Substitutions in a nanobody against a WXG100 family protein

The target is the WXG100 family type VII secretion target from Haloechinothrix.

Target sequence: MSGWSQVRRRYQLVYAVAEDITRHGAQALDGWLADIDAEFGDLGAFLKDVQRRWHTAVDAHLDGVLERQPQEMATAVAAAFAAADRANASLVRLLDAADGHPALEAGRQRHRSEVLTATGVDPAALPGAAEEPAGRGDDRCPIRRTRRVLRGAWRAGDSWGSGGRSRQMSGRSA

Starting nanobody, numbered sequentially along the chain: DVQLVESGGGLVQPGGSLRLSCAASESTFSLYVMAWYRQGPGEQRELVAVIERNGTTYYADSVKGRFTISRDNAKNMVYLLMSNLRPEDTAVYYCNRLFSDPWGQGTQVTVSS

In silico complex, binder last:
């Protein structure tokens, strides 16, 4: 089958998964794992592809920033990230749902470095980065980390604190 | 629908090793991506290791080269072999399906002299 058939299948799968997660939450991902494995090999490879698509969208907005040469580069870079997030909300929701998956670390660091080199602005220093530990190497895009924290789903579970809990692994939590 | 029980934690000296275990109650265990998370004192819970359905593993940079996640689908078990432990590895460790919200009690790991 041609490379165009694969491009189309991957695109369709990425956005179908993203739509399902938007409606039903991150646990919906379990129902897609067989299709993800068949098309991408594993979940980590799938997530890297989603991240690449989002980084491509951010870069398109940053190209415009670089062409304009604004006086307030940090503000313009932050606005470009926000615009990319709005235009690609389903990809962002999927990446937020998968937040913390280690497969995403290398791409995040590479993109952070590319943005810093191109604009002089470190994305980790933009508003919202205060929630990340500095110098750990586990840094995440500040805008994505801020959005994940605002949603709260992965950090607010019943077993989070020192309190009592009632927890079972569930494929229906969403 | 799946109950998960973490065990194997304890007190260990810096440089020591521990093997954590996670037992699942259902035979469909092999259908899921499994993960270990940890939460240190006053910290947010973080994902430290992932094992895919096909056995591929991913690790947070903070534990690469020191921790090994594995699974035994026949026994419905997930393991975390922790080597060369450091005081910053002190945390409650949780096993879960990747991105599942309900959490178990976890198992405490304390690395101290």
């Amino acid at each position: 089958m041609s490379g165009w058939s694969q491009v189309r299948r991957r695109y369709q799968l990425v956005y179908a998964v993203a739509e399902d997660i938007t409606r039903h939450g991150a646990q919906a991902l379990d129902g897609w794992l067989a299709d993800i494995d068949a098309e991408f090999g594993d979940l980590g490879a799938f997530l890297k592809d989603v991240q690449r698509r989002w980084h491509t969208a951010v870069d398109a907005h940053l190209d415009g920033v670089l062409e304009r040469q604004p006086q307030e580069m940090a503000t313009a870079v932050a606005a470009a990230f926000a615009a990319a997030d709005r235009a690609n909300a389903s990809l962002v929701r999927l990446l937020d749902a998968a937040d913390g998956h280690p497969a995403l670390e290398a791409g995040r660091q590479r993109h952070r470095s590319e943005v810093l080199t191109a604009t002089g602005v470190d994305p980790a220093a933009l508003p919202g980065a205060a929630e990340e530990p500095a110098g750990r190497g586990d840094d995440r895009c500040p805008i994505r980390r801020t959005r994940r924290v605002l949603r709260g789903a992965w950090r607010a579970g019943d077993s989070w604190g020192s309190g009592g809990r009632s927890r079972q692994m569930s494929g229906r939590s969403a | 629908d799946v109950q998960l029980v973490e065990s194997g934690g304890g007190l260990v000296q810096p440089g020591g090793s521990l093997r954590l275990s996670c037992a699942a109650s259902e035979s469909t265990f092999s259908l899921y991506v499994m993960a270990w998370y940890r939460q240190g004192p006053g910290e947010q819970r973080e994902l430290v290791a992932v094992i895919e359905r096909n056995g591929t593993t991913y690790y947070a940079d903070s534990v690469k080269g020191r921790f090994t996640i594995s699974r035994d689908n026949a026994k419905n078990m997930v393991y975390l072999l922790m080597s060369n432990l450091r005081p910053e590895d002190t945390a409650v460790y949780y096993c879960n399906r990747l991105f599942s919200d309900p959490w178990g009690q976890g198992t405490q790991v304390t690395v101290s002299s």

All structures and binding outcomes are computed predictions, with no experimental measurement behind them.

1. Following Y58->L and R97->Y, predicted affinity decreases sharply relative to the starting nanobody, which is the current lead. Binder Y58, in CDR2, hydrogen-bonds to target D42 and rests against G44, H101, P102 and A103, while binder R97, in CDR3, forms a salt bridge with target D30. The substitutions remove both the hydroxyl and the positive charge, and the design cannot be placed reliably on the target. Either substitution could be responsible.

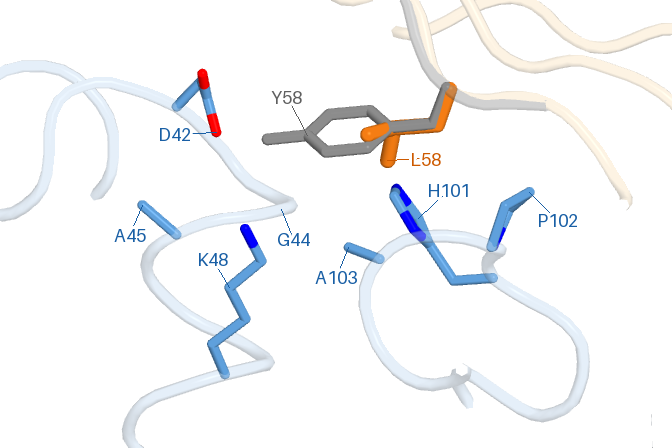
Y58->L overlaid on the earlier pose near target D42, G44 and H101 to A103, with the old side chain gray, the new one orange and target residues blue. Each close-up shows one of several predicted models, with close polar atoms joined by dashes; some don't hold up in repeat predictions, and the text doesn't count them.

2. If the binder undergoes Y59->W, its complex is expected to form less readily than that of the current lead. Y59, in CDR2, only grazes target P102, yet the tryptophan design has no dependable binding position. So slight a contact does not explain the loss.

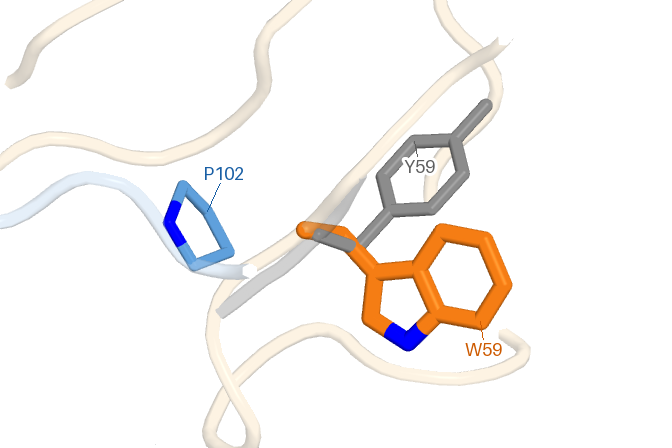
Y59->W overlaid on the earlier pose beside target P102.

3. R53->K greatly reduces predicted binding relative to the current lead. R53, in CDR2, lies against target L33, hydrogen-bonds to its backbone and forms a salt bridge with target D37. Lysine keeps the charge but yields no well-defined complex. The site therefore appears to need arginine's broad guanidinium group, which can donate hydrogen bonds in several directions at once.

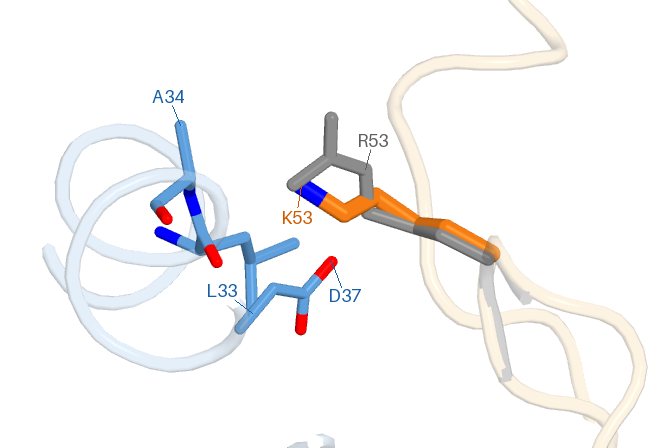
R53->K overlaid on the earlier pose with target L33, A34 and D37.

4. With Y58->F, modelled binding deteriorates severely versus the current lead. Phenylalanine retains the ring that sits against target G44 and H101 to A103, but lacks the hydroxyl that bonds to target D42, and the binder's placement becomes uncertain. Since nothing else differs, that hydrogen bond is probably an important anchor.

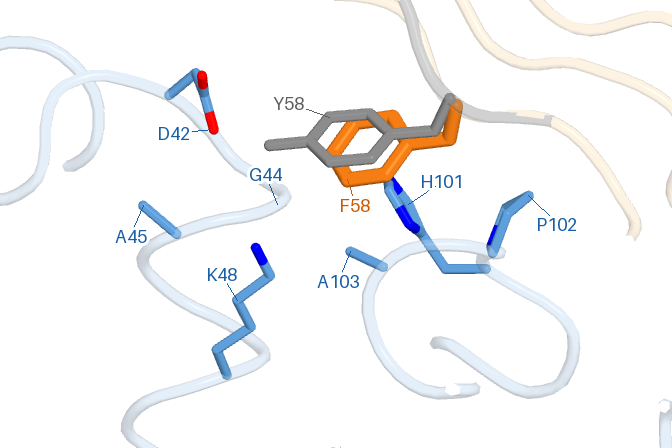
Y58->F overlaid on the earlier pose with target D42, G44 and H101 to A103.

5. After S100->D and D101->Y, computed affinity falls below that of the current lead. Both original CDR3 residues make only marginal contact with target Q27. The pair moves a negative charge one position along the loop and adds a bulky ring. No reliable bound arrangement emerges, and the contacts leave the cause open.

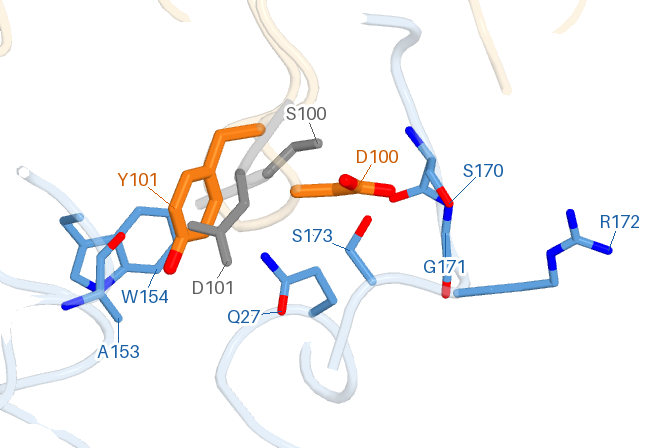
S100->D and D101->Y overlaid on the earlier pose with target Q27, A153, W154 and S170 to S173.

6. If the binder undergoes D101->G alone, its complex is predicted to form more readily than that of the current lead. The CDR3 aspartate brushes target Q27, whereas glycine makes no consistent contact. The binder shifts, so that its V50 leaves target P102 and its E52 approaches the like-charged target D37. Neither change accounts for a gain, which may instead come from added loop flexibility or removal of the charge. This design becomes the current lead.

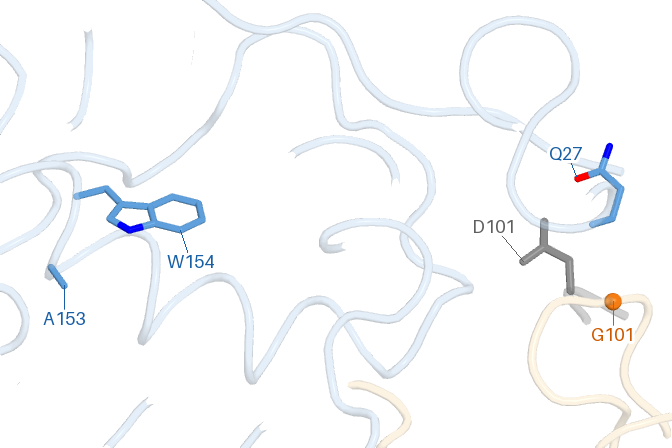
D101->G with target Q27, A153 and W154.

7. The predicted effect of L31->K is to improve binding over the current lead. This CDR1 position barely reaches target L33 with either side chain, and although the binder moves, no new contact explains the result. Lysine may simply suit a position at the edge of the interface better than a hydrophobic leucine does. The current lead now carries K31 and G101.

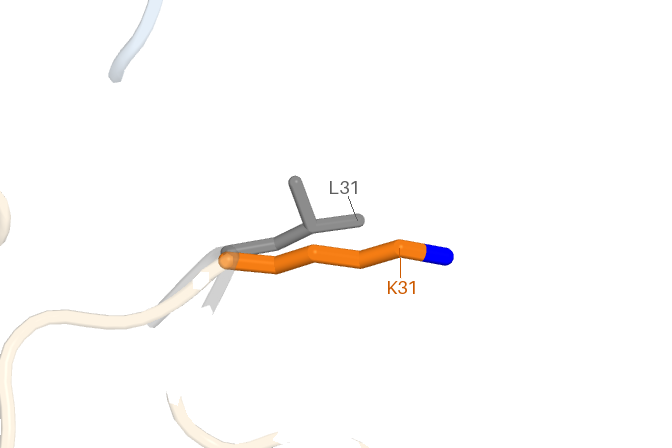
L31->K with the old binder overlaid on the new pose and no target residue near enough to draw.

8. With E52->S, predicted binding deteriorates greatly versus the current lead. E52, in CDR2, sits close to the negative target D42, which might seem a liability. However, it also presses against target D42 and L43 and hydrogen-bonds to the backbone of L43 and G44. The serine design has no credible docking position, suggesting that these bonds outweigh the repulsion and that serine is too short to make them.

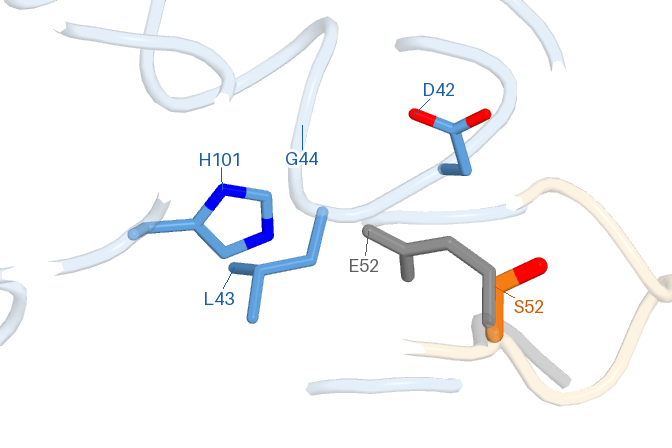
E52->S overlaid on the earlier pose with target D42, L43, G44 and H101.

9. Following L98->V and F99->Y in CDR3, predicted affinity increases over the current lead. Binder Y99 keeps the phenylalanine's contacts with target L29, A98 and H101 and adds a hydrogen bond to the A98 backbone. Binder residue 98 stays peripheral, skimming target D30 and L43 instead of L43 and H101. As the pose adjusts, binder V50 settles against target H101, and binder Y58 against target D42. The new hydrogen bond is a plausible contributor, but the two substitutions are not separated. Both join the current lead.

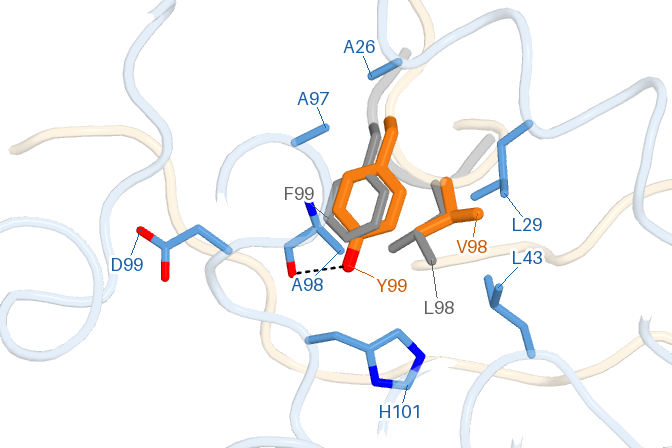
L98->V and F99->Y with target L29, L43, A98 and H101.

10. If the binder undergoes Y58->P and Y99->R, its complex is expected to form far less readily than that of the current lead. Proline still meets target H101 and P102 but loses D42, G44 and A103. Arginine leaves the patch of target L29, A98 and H101 and lies against Q27. In the shifted pose, binder L47 reaches target G100 and binder E52 hydrogen-bonds to target H101, apparently without compensating for the two lost tyrosines.

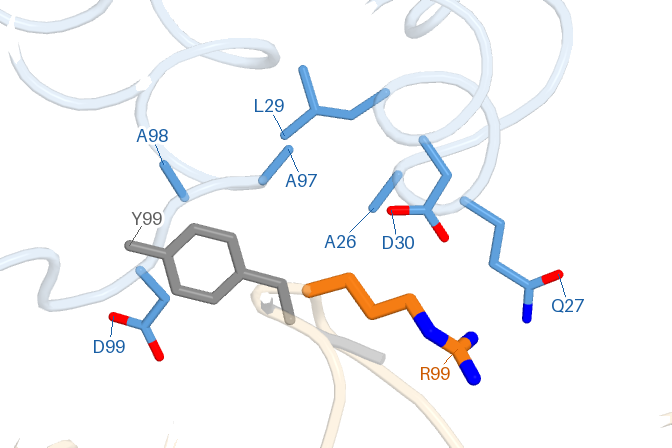
Y99->R with target Q27, L29, D30 and A98.

11. Y58->M strongly reduces modelled binding relative to the current lead. Methionine keeps contact with target P102 and A103 but gives up G44, H101 and the hydrogen bond to D42. The binder shifts, and its V50 also parts from target H101. As with phenylalanine, a hydrophobic side chain alone seems insufficient here.

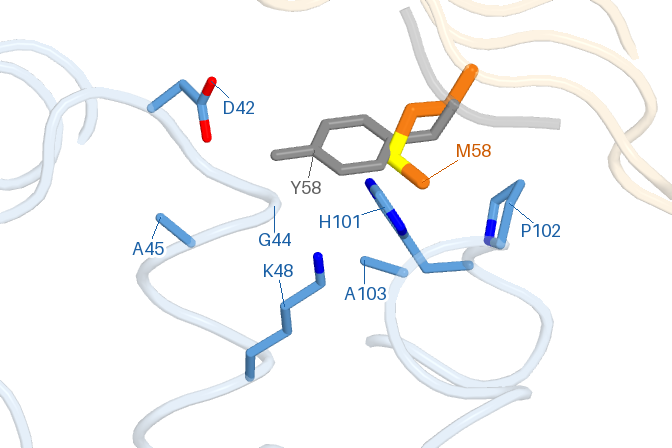
Y58->M with target D42, G44 and H101 to A103.

12. With Y99->N, computed binding deteriorates sharply versus the current lead. Asparagine hydrogen-bonds to target D30, abandoning the tyrosine's contacts with L29, A98 and H101. The repositioned binder brings its framework Y37 and L47 to target D99, and its E52 bonds to target H101. These new contacts seem a poor exchange for an aromatic ring on a largely nonpolar patch.

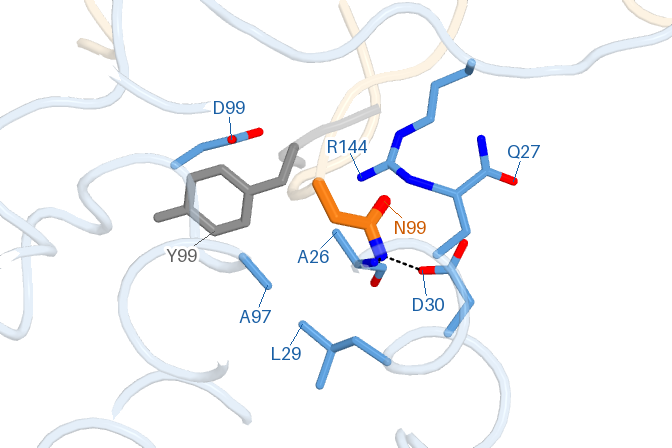
Y99->N with the old binder overlaid on the new pose, near target Q27, L29, D30 and D99.

13. After V98->G and Y99->F, predicted affinity drops far below that of the current lead. Phenylalanine rests on target L29, L43 and A98 without the backbone hydrogen bond, and glycine only grazes target D30. The pose changes: binder E52 gains a bond to target H101, but binder R97 loses its salt bridge to target D30. Because earlier leads tolerate F99, glycine may contribute by loosening the loop next to R97, although it is not tested alone.

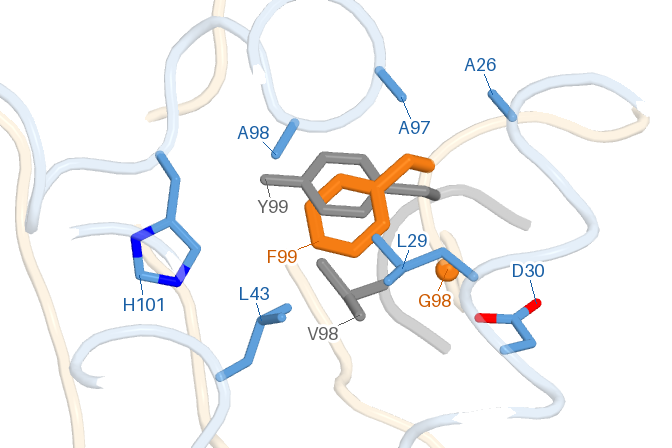
V98->G and Y99->F with target L29, D30, L43, A98 and H101.

14. If the binder undergoes E52->D and Y59->F, its complex is predicted to form much less readily than that of the current lead. No trustworthy bound geometry results. Aspartate keeps the charge but is one carbon shorter and may fail to reach the backbone of target L43 and G44. Binder Y59 has little contact with target P102, but design 2 shows that it is also sensitive, so either substitution may matter.

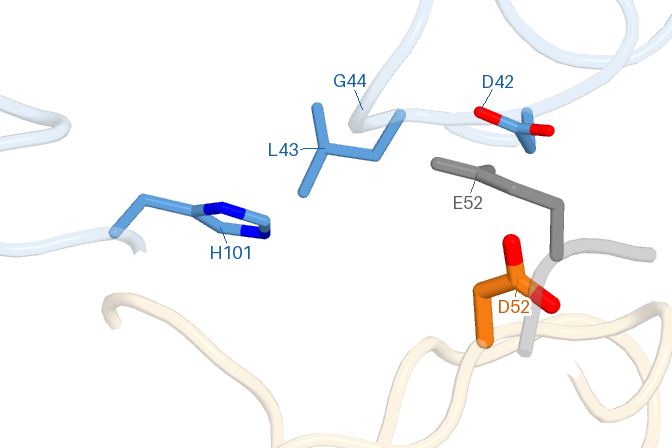
E52->D with target D42, L43, G44 and H101.

15. The predicted effect of R97->Y with Y99->W is a large reduction in binding relative to the current lead. Tyrosine cannot reproduce the salt bridge to target D30, and tryptophan may fit poorly against target L29, A98 and H101. The design has no settled position on the target, so these explanations cannot be told apart.

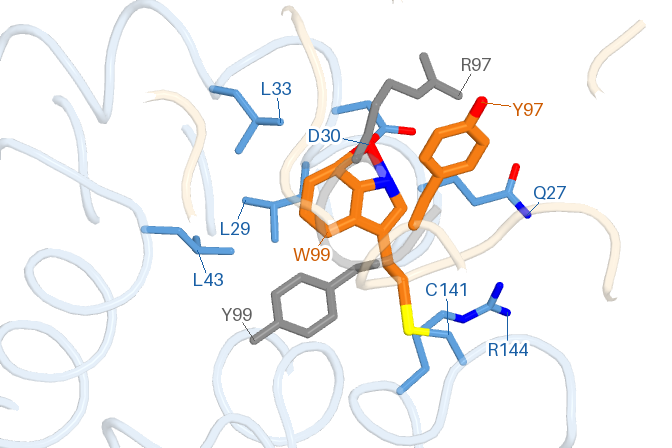
R97->Y and Y99->W with target Q27, L29, D30, L33 and L43.

16. With E52->T, modelled binding deteriorates severely versus the current lead. The complex is again poorly defined. Like serine, threonine is short and uncharged, and probably cannot replace the glutamate's hydrogen bonds to the backbone of target L43 and G44, even though it removes a negative charge near target D37 and D42.

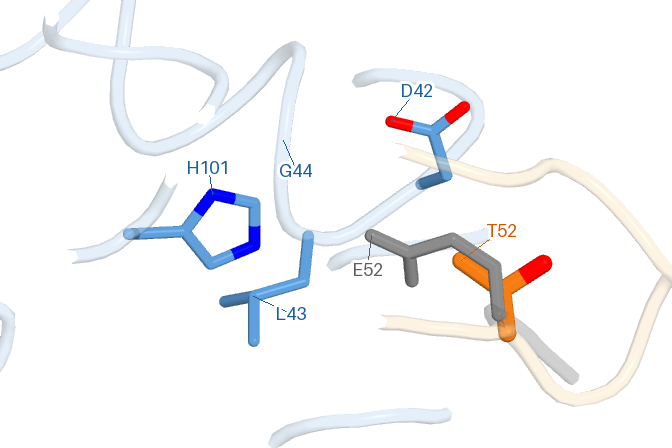
E52->T overlaid on the earlier pose with target D42, L43, G44 and H101.

The best design overall is design 9, which carries L31->K, L98->V, F99->Y and D101->G. Its interface is modelled with confidence, and its predicted binding is far better than that of the starting nanobody.

Final sequence: DVQLVESGGGLVQPGGSLRLSCAASESTFSKYVMAWYRQGPGEQRELVAVIERNGTTYYADSVKGRFTISRDNAKNMVYLLMSNLRPEDTAVYYCNRVYSGPWGQGTQVTVSS

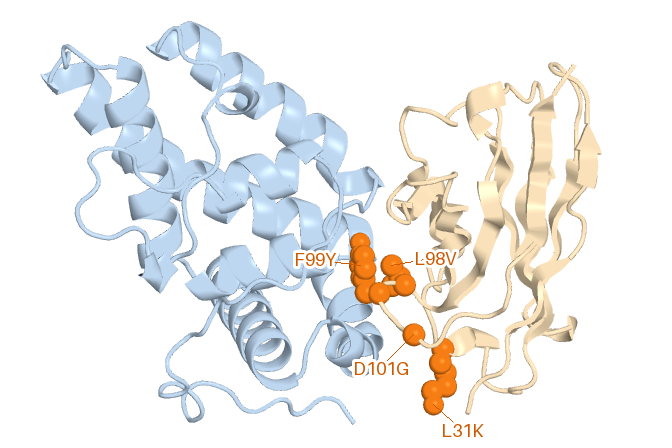
The whole final complex, with the target pale blue, the binder pale orange and side chains that differ from the start as orange spheres.

The predictions favor a binder that grips the target's G41 to G44 segment and its neighbors through precise polar contacts from CDR2. Binder position 52 needs the length and carboxylate of glutamate, position 53 an arginine for target L33 and D37, and position 58 a tyrosine that both bonds to target D42 and covers H101 to A103. In CDR3, the predictions favor an aromatic residue at 99 against target L29, A98 and H101, with Y99 alongside V98 the best pair tried. Keeping binder R97 for target D30 also appears prudent, though it is only ever replaced together with another residue. Binder Y32, V33, L47, V50 and N54 supply further contacts whose importance is untested.

Predicted gains come from the margins, with lysine at binder position 31 and glycine at 101, and from the conservative pair at 98 and 99. The changes to avoid are shortening E52 to relieve an apparent charge clash, exchanging R53 for lysine, removing the hydroxyl of Y58, removing the ring at 99 and placing tryptophan at 59. Glycine at 98 is also suspect. At the central CDR2 positions, even a chemically similar side chain is predicted to cost much of the binding.